# Replacements in a minibinder against UPF0231 protein KPN78578_01240

The binder covered a stretch of β-sheet on the target, UPF0231 protein KPN78578_01240, along with neighbouring loops and short helical segments. This surface mixed aromatic and aliphatic side chains with many acidic ones. All structures and binding changes described here came from a structure prediction model, and none was measured.

Target: MDYEFLRDITGVVKVRMSMDHEAIGHWFNEEVKGNLALLDEVEQAARTVKGSERSWQRAGHEYTLWLDGEEVMIRANQLEFSGDEIEEGMSYYDEESLSLCGVEDFLQVVAAYREFMQQR

Starting binder, 63 residues: SDEIIRRQLRFLKVLIFEAILLKGGRLSSAARVLARYRARATEETLRAGIREFEERVRRARAQ

This is the structural model for those sequences.
Amino acid sequence: MDYEFLRDITGVVKVRMSMDHEAIGHWFNEEVKGNLALLDEVEQAARTVKGSERSWQRAGHEYTLWLDGEEVMIRANQLEFSGDEIEEGMSYYDEESLSLCGVEDFLQVVAAYREFMQQR
Amino acid sequence: SDEIIRRQLRFLKVLIFEAILLKGGRLSSAARVLARYRARATEETLRAGIREFEERVRRARAQ
């Protein structure tokens, strides 16, 4: 899982994730948006569920984050749905609307985001 | 074709995770199920998986 941080012309930080992890980037860009208190909450939740059978979730406006002791899932709240026409093919997804990664990998992205936010 | 298979896999992924999480399952369990479909991905196997998991989601939501 690869990632990069960009600062646009308005100074807003954007996260771009590698293929299959696009929803993680969208969560940072649409839900976090520099709100480090949200990241504190997620990190605390990760510590709380570590080594247990419990899970934790946080529903945002457009993306929901779900985690347990091993994995993080982020998905779009409103997923594309093509009805039930099998002959027309499936509803297509131009990019991933549901991304999964290990908790440790996710926390590395969070730490890198905090560090980038402190620049300039 | 590769494009159809990619779209089927993306849709099936959403169904698998929804079905398993609605039943109190783990993310790692859903990931393993998805990996089995990816390893044997054909239009026929993915179509069958989609039908199965659409039904599983429907049943889980009705409870």
């Amino acid at each position: 899982m690869d990632y990069e941080f960009l600062r646009d012309i308005t100074g807003v930080v954007k996260v771009r994730m590698s293929m299959d992890h696009e929803a993680i980037g969208h969560w940072f860009n649409e839900e976090v948006k520099g709100n480090l208190a949200l990241l504190d909450e997620v990190e605390q939740a990760a510590r709380t569920v570590k080594g247990s059978e419990r899970s934790w979730q946080r529903a945002g406006h457009e993306y929901t984050l779900w985690l347990d002791g091993e994995e993080v899932m982020i998905r779009a709240n409103q997923l594309e749905f093509s009805g039930d026409e099998i002959e027309e093919g499936m509803s297509y997804y131009d990019e991933e609307s549901l991304s999964l990664c290990g908790v440790e990998d996710f926390l590395q992205v969070v730490a890198a985001y905090r560090e980038f936010m402190q620049q300039r | 074709s590769d494009e159809i298979i990619r779209r089927q896999l993306r849709f099936l992924k959403v169904l698998i995770f929804e079905a398993i999480l609605l039943k109190g399952g783990r993310l790692s369990s859903a990931a393993r199920v998805l990996a089995r479909y990816r390893a044997r991905a054909t239009e026929e196997t993915l179509r069958a998986g989609i039908r199965e998991f659409e039904e599983r989601v429907r049943r889980a939501r009705a409870q």

Each step was compared with the parent sequence, the best design up to that point. Replacements were always in the binder, and the residues they contacted belong to the target.

## Step 1

The replacements were V to H at position 14, L to M at 27 and S to R at 28. V14 had touched target L79 and L98, L27 had rested against W66, E71, V72, M73 and L100, and S28 had grazed E70 and E71.

The predicted verdict was strongly detrimental. No reliable pose emerged, and no single replacement could be blamed.

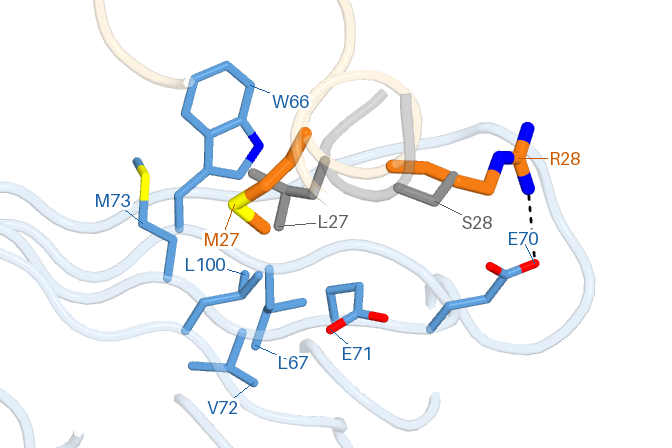
L to M at 27 and S to R at 28 near target W66, E70, E71 and M73, with old side chains gray, new ones orange and target residues blue. In every panel, a dashed line is a polar contact in that particular model; a bond that most other predictions lack is treated as absent in the text.

## Step 2

This step combined R to K at position 10, V to A at 14 and E to K at 18. R10 had engaged target Y93, E95 and E96, V14 had touched L79 and L98, and E18 had formed a salt bridge with R75.

With these in place, predicted binding was far worse, and the binder could not be placed confidently. Lysine facing target R75 may have turned attraction into repulsion.

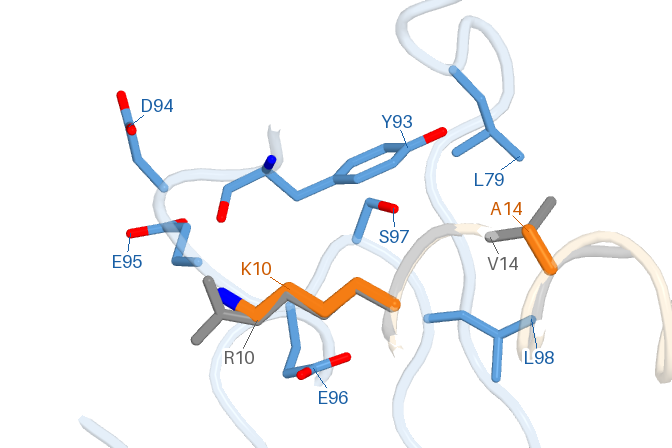
R to K at 10 and V to A at 14, laid onto the earlier pose, near target L79, Y93, E96 and L98.

## Step 3

V to H at position 14 came with L to W at 34. V14 had lain against target L79 and L98, while L34 had no lasting contact.

The result was a tighter predicted binder and became the parent sequence. H14 kept valine's partners, reached F81 and hydrogen-bonded to S97, while W34 stayed off the target. Histidine's polar ring plausibly suited this partly polar site, though neither replacement was isolated.

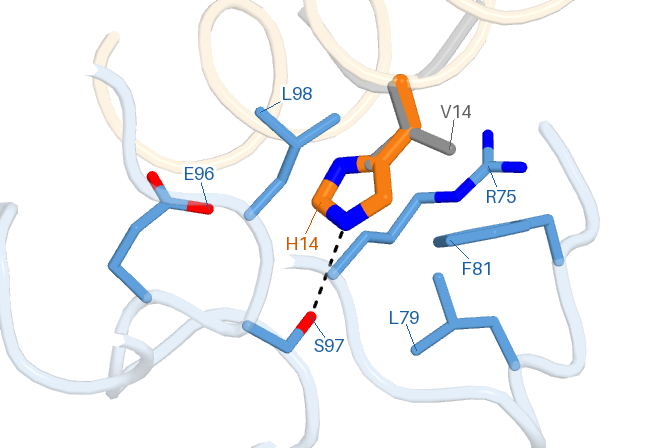
V to H at 14 near target L79, F81, S97 and L98.

## Step 4

The replacements were R to H at position 10, F to L at 11 and R to H at 26. R10 had bridged to target D20 and E96 and bonded to the Y93 and D94 backbone. F11 had lain against F81, S82, G83, I86 and Y93, and R26 had brushed the loops around E53 and D68.

Predicted engagement was severely impaired. H10 bonded to backbone but lacked the salt bridges, H26 touched E53, and L11 kept only Y93. Leucine may have been too small for the phenylalanine site.

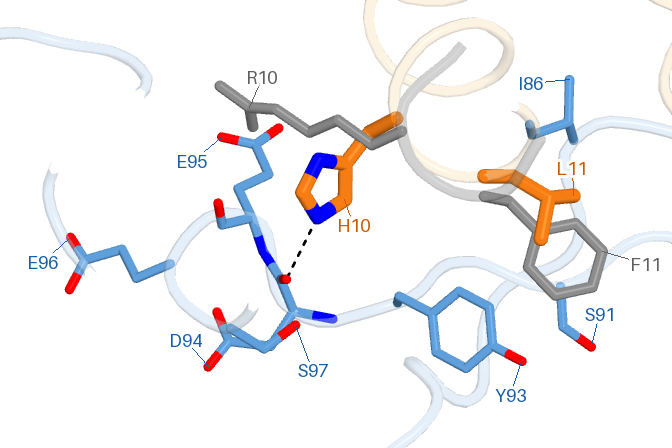
R to H at 10 and F to L at 11 near target I86, Y93, D94 and E96.

## Step 5

L to M at position 27, in the second helix, was tried alone. L27 had contacted target W66, L67, E71, V72 and M73.

This rendered the binder less sticky in the prediction. M27 reached D68 but lost V72, suggesting that an unbranched chain fitted the sheet less snugly.

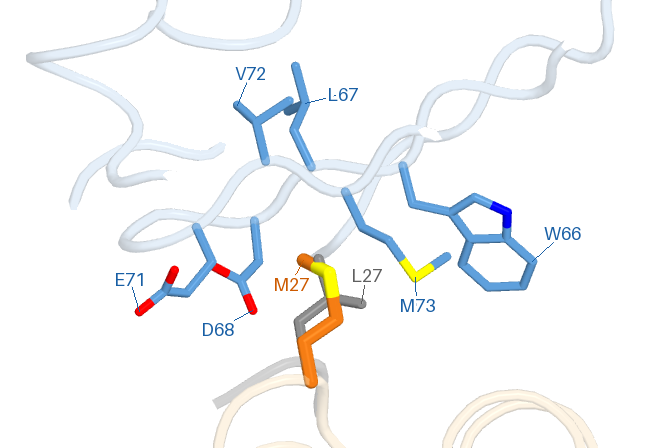
L to M at 27 near target W66, D68, V72 and M73.

## Step 6

This step combined S to R at position 28, V to L at 33 and E to R at 54. S28 had hydrogen-bonded to target E70, V33 had no regular partner, and E54 had grazed G83.

The predicted verdict was beneficial, and all three were carried forward. R28 formed salt bridges with target E70 and E71, R54 formed one with D84, and L33 stayed off the target. Matching the acidic surface probably helped, though the credit could not be divided.

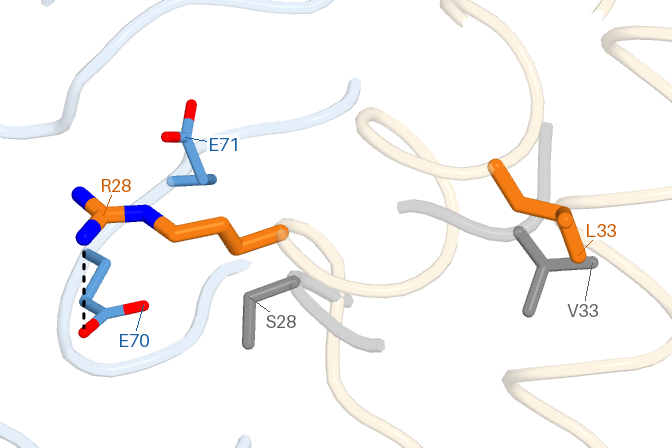
S to R at 28 and V to L at 33, with target E70 and E71.

## Step 7

F to V at position 11 accompanied K to H at 13. F11 had nestled against target I86, M90 and Y93. K13 had paired with E96 and bonded to the L98 backbone.

The variant was expected to bind far worse and had no dependable pose. Losing aromatic bulk, lysine's reach and charge, or both could account for that.

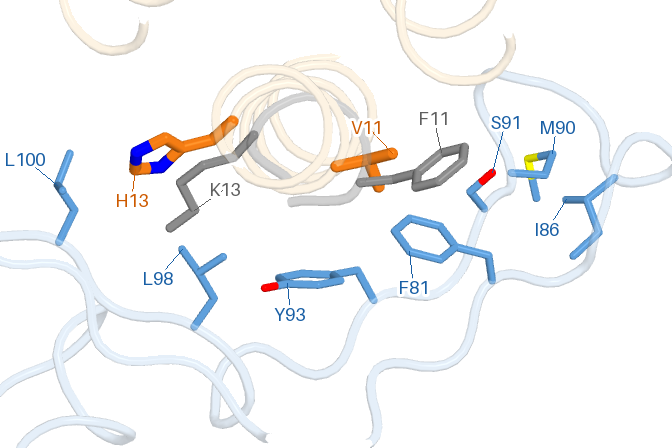
F to V at 11 and K to H at 13 near target I86, M90, Y93 and L98.

## Step 8

L to M at position 27 was tested in the current parent sequence. L27 now touched target W66, L67, D68, E71, V72, M73 and L100, with a backbone hydrogen bond to D68.

The result was a looser predicted binder. M27 lost V72 and the hydrogen bond, and binder R28 lost its bridge to E71. Leucine's shape seemed to help position its neighbour too.

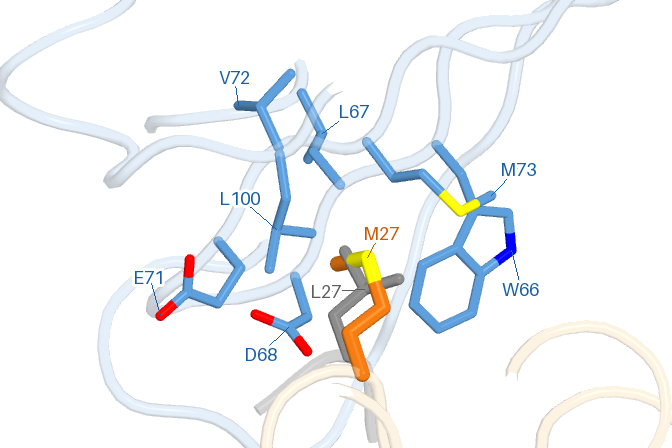
L to M at 27 near target D68, E71, V72 and L100.

## Step 9

R to L at position 10 was paired with A to L at 31. R10 had touched target Y93 and E95 and bonded to the Y93 and D94 backbone. A31 had just reached L100.

Predicted engagement was badly impaired, with no convincing pose. Either leucine might have crowded the interface, but there were no contacts to show it.

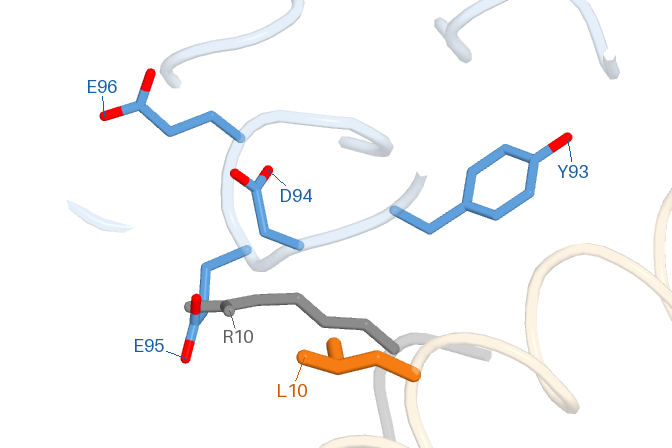
R to L at 10 near target Y93, D94 and E95.

## Step 10

The replacement was L to D at position 15, in the first helix. L15 had made no persistent target contact.

This made the binder far less sticky in the prediction. D15 found no partner either, yet binder R7, F11 and R28 lost interactions with target D94, I86 and E71, respectively. The effect appeared indirect, perhaps because a charge disturbed the binder's own hydrophobic packing.

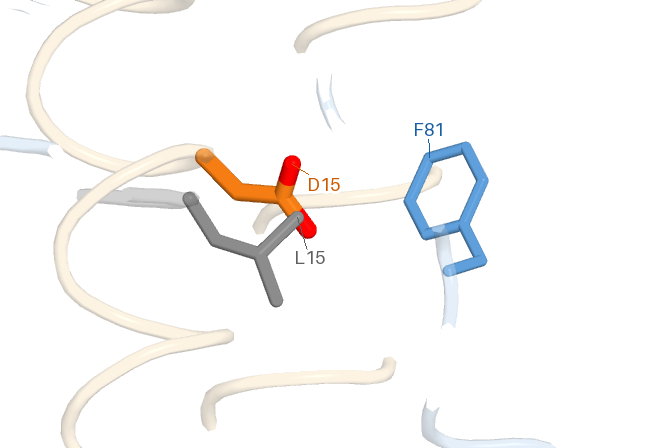
L to D at 15 with target F81.

## Step 11

R to L at position 10 came with F to A at 11. R10 had bonded to the target's Y93 and D94 backbone, and F11 had sat against I86, M90 and Y93.

The predicted verdict was strongly detrimental. L10 touched D94 and E95 without hydrogen bonding, and A11 only skimmed M90 and Y93. A nonpolar group beside acids and a vacated aromatic site could both have contributed.

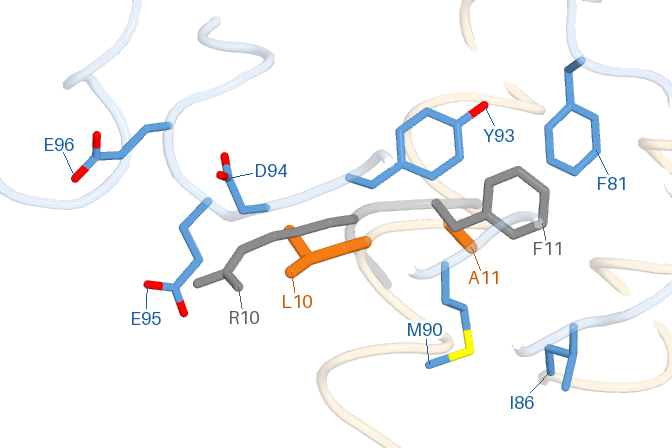
R to L at 10 and F to A at 11 near target I86, M90, Y93 and D94.

## Step 12

The replacement was L to A at position 27. L27 had spanned the target sheet from W66 and M73 to L100.

With alanine there, predicted binding was far worse and no trustworthy pose remained. A methyl group presumably could not cover this hydrophobic patch.

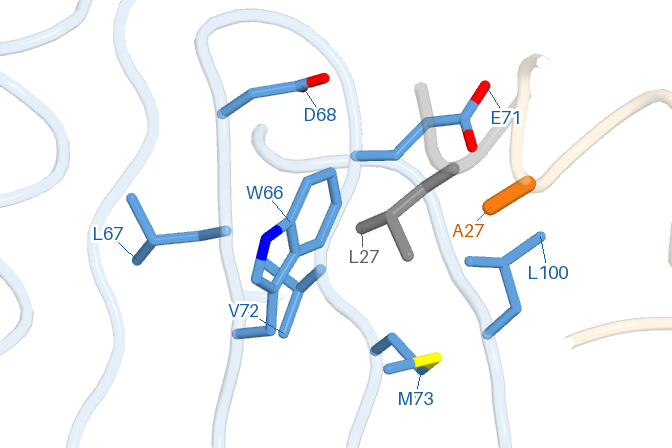
L to A at 27 near target W66, V72, M73 and L100.

## Step 13

L to M was made at both positions 21 and 27. Each leucine had touched target W66 and M73, with L27 also reaching V72 and L100.

The result was a much looser predicted binder. M21 lost M73, while M27 lost D68, V72 and L100. The drop exceeded that for M27 alone, suggesting that leucine mattered at 21 as well.

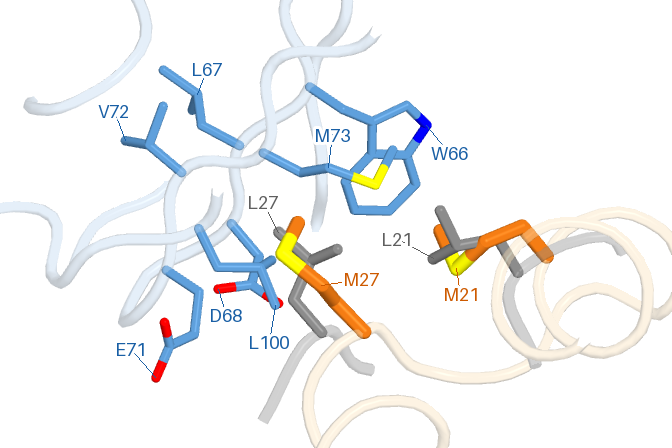
L to M at 21 and 27 near target W66, M73 and L100.

## Step 14

This step combined R to K at position 26, L to M at 27 and R to S at 28. R26 had bridged to target D68, L27 had covered the patch around V72, and R28 had bridged to E70 and E71.

Predicted engagement was greatly impaired. K26 switched to E53, M27 lost V72 and L100, and S28 held no partner. Losing the bridges to the acidic turn probably compounded methionine's cost.

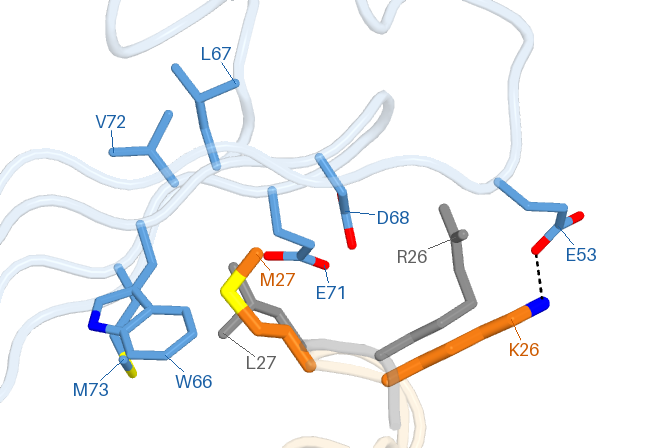
R to K at 26 and L to M at 27 near target E53, D68, E71 and V72.

## Step 15

R to H at position 7 accompanied L to A at 21. R7 had touched target M90 and Y93 and paired with D94. L21 had leaned on W66 and M73.

The pair left the binder far less sticky in the prediction, with its placement unresolved. Lost charge or lost hydrophobic coverage could have been responsible.

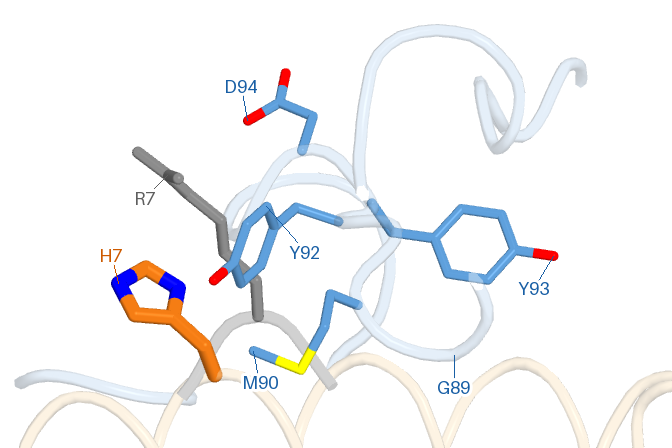
R to H at 7 near target M90, Y93 and D94.

## Step 16

The replacement was R to G at position 10. R10 had lain against target Y93 and E95 and bonded to the Y93 and D94 backbone.

The predicted verdict was beneficial, and this became the parent sequence. G10 itself made little contact, and binder R7 and K13 lost their salt bridges. However, binder F11 gained G89 and a backbone-to-backbone hydrogen bond with Y93, and binder Q8 reached M90. Removing the side chain apparently let the target loop settle closer, which lysine, histidine and leucine may not have allowed.

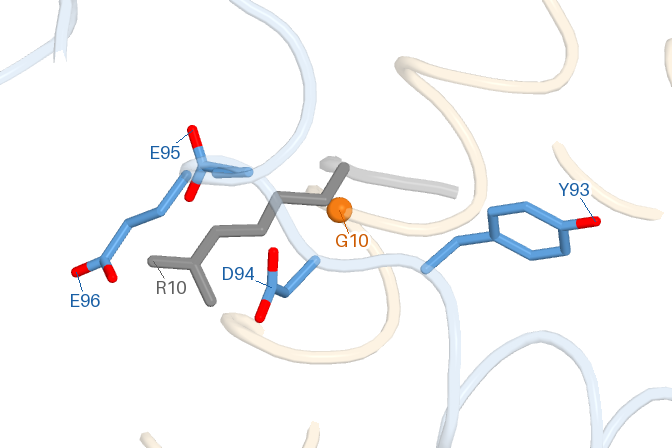
R to G at 10 near target Y93, D94 and E95.

## Step 17

The replacement was H to Q at position 14. H14 had touched target Y93, S97 and L98, hydrogen-bonding to S97 and the D94 backbone.

With glutamine there, predicted binding was far worse. Q14 kept the S97 bond but lost the D94 one, and binder F11 lost its backbone bond to Y93. The rigid ring seemed to hold the loop better than a flexible amide.

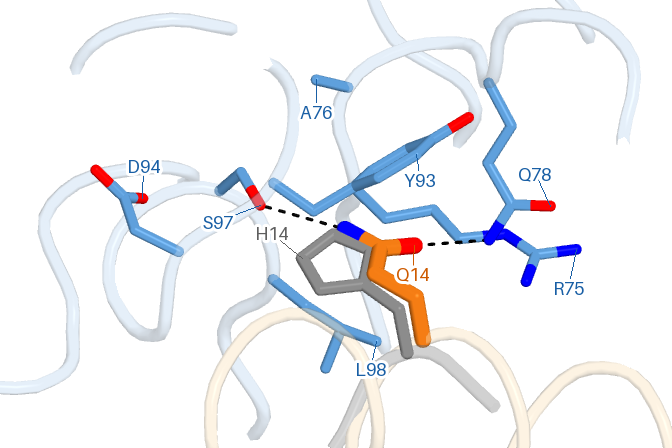
H to Q at 14 near target Y93, D94, S97 and L98.

## Step 18

The replacement was L to I at position 27. L27 had covered target W66, V72, M73 and L100 and bonded through its backbone to D68.

The result was a looser predicted binder. I27 kept V72 and the hydrogen bond but lost L100, and binder R28 lay less closely against E70. Branching nearer the backbone probably altered the side chain's reach.

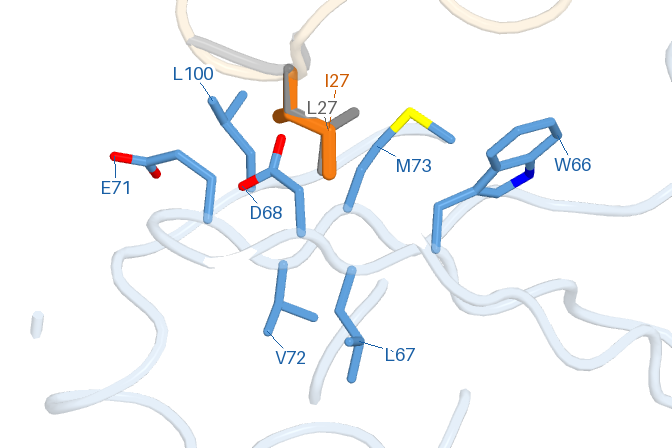
L to I at 27 near target D68, V72, M73 and L100.

## Step 19

This step combined L to M at position 27, S to E at 29 and R to E at 59. L27 had occupied the patch around target V72, while S29 and R59 had no stable partners.

Predicted engagement was sharply impaired. M27 again lost V72 and the D68 hydrogen bond, and neither glutamate settled on the target. Contacts did not explain the larger drop, though added negative charge may have been unfavorable near an acidic target.

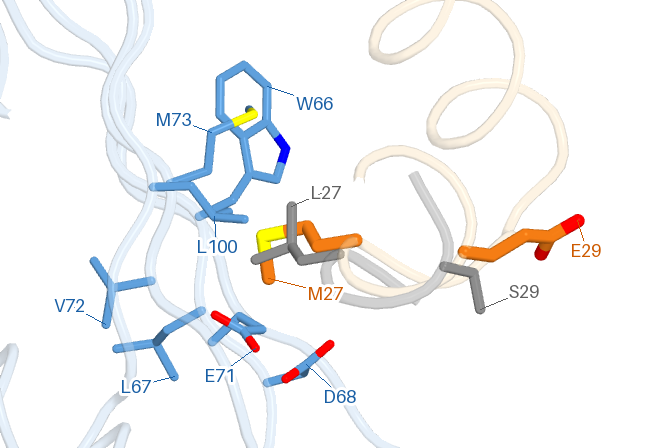
L to M at 27 and S to E at 29, with target D68, E71, V72 and M73.

## The final design

The best design came from step 16 and carried G10, H14, R28, L33, W34 and R54. It had a confidently modelled interface and was predicted to bind far better than the start. By then, binder W34 touched target E95, and binder R54 contacted G83 and I86 instead of D84.

Final binder: SDEIIRRQLGFLKHLIFEAILLKGGRLRSAARLWARYRARATEETLRAGIREFRERVRRARAQ

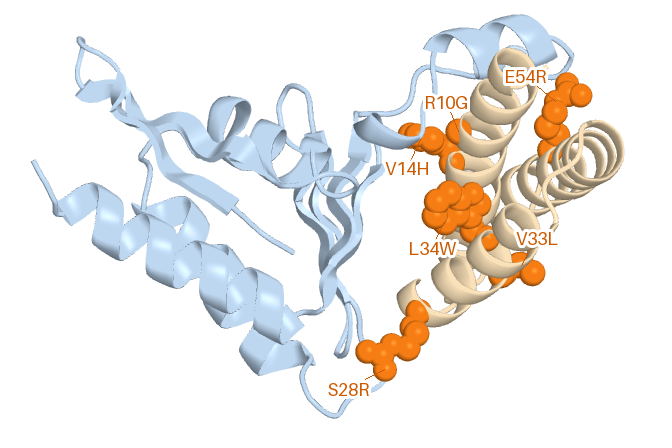
The final complex, with the target pale blue, the binder pale orange and side chains that differ from the start as orange spheres.

## What this target wants

The predictions favored leucine at binder position 27, on the target patch formed by W66, V72, M73 and L100, with binder L21 and F17 alongside. Methionine and isoleucine fared worse at 27, and alanine far worse.

Around target Y93, they favored glycine at position 10 and histidine at 14, bonding to D94 and S97. Phenylalanine at 11 covered target F81, I86 and M90. Every variant that shrank it did poorly, although each carried other replacements.

At the edges, the favored design matched charges, with binder R26 and R28 facing target D68, E70 and E71, and binder E18 facing R75. The predictions argued against aspartate at position 15 and, less directly, against adding acidic residues at 29 and 59.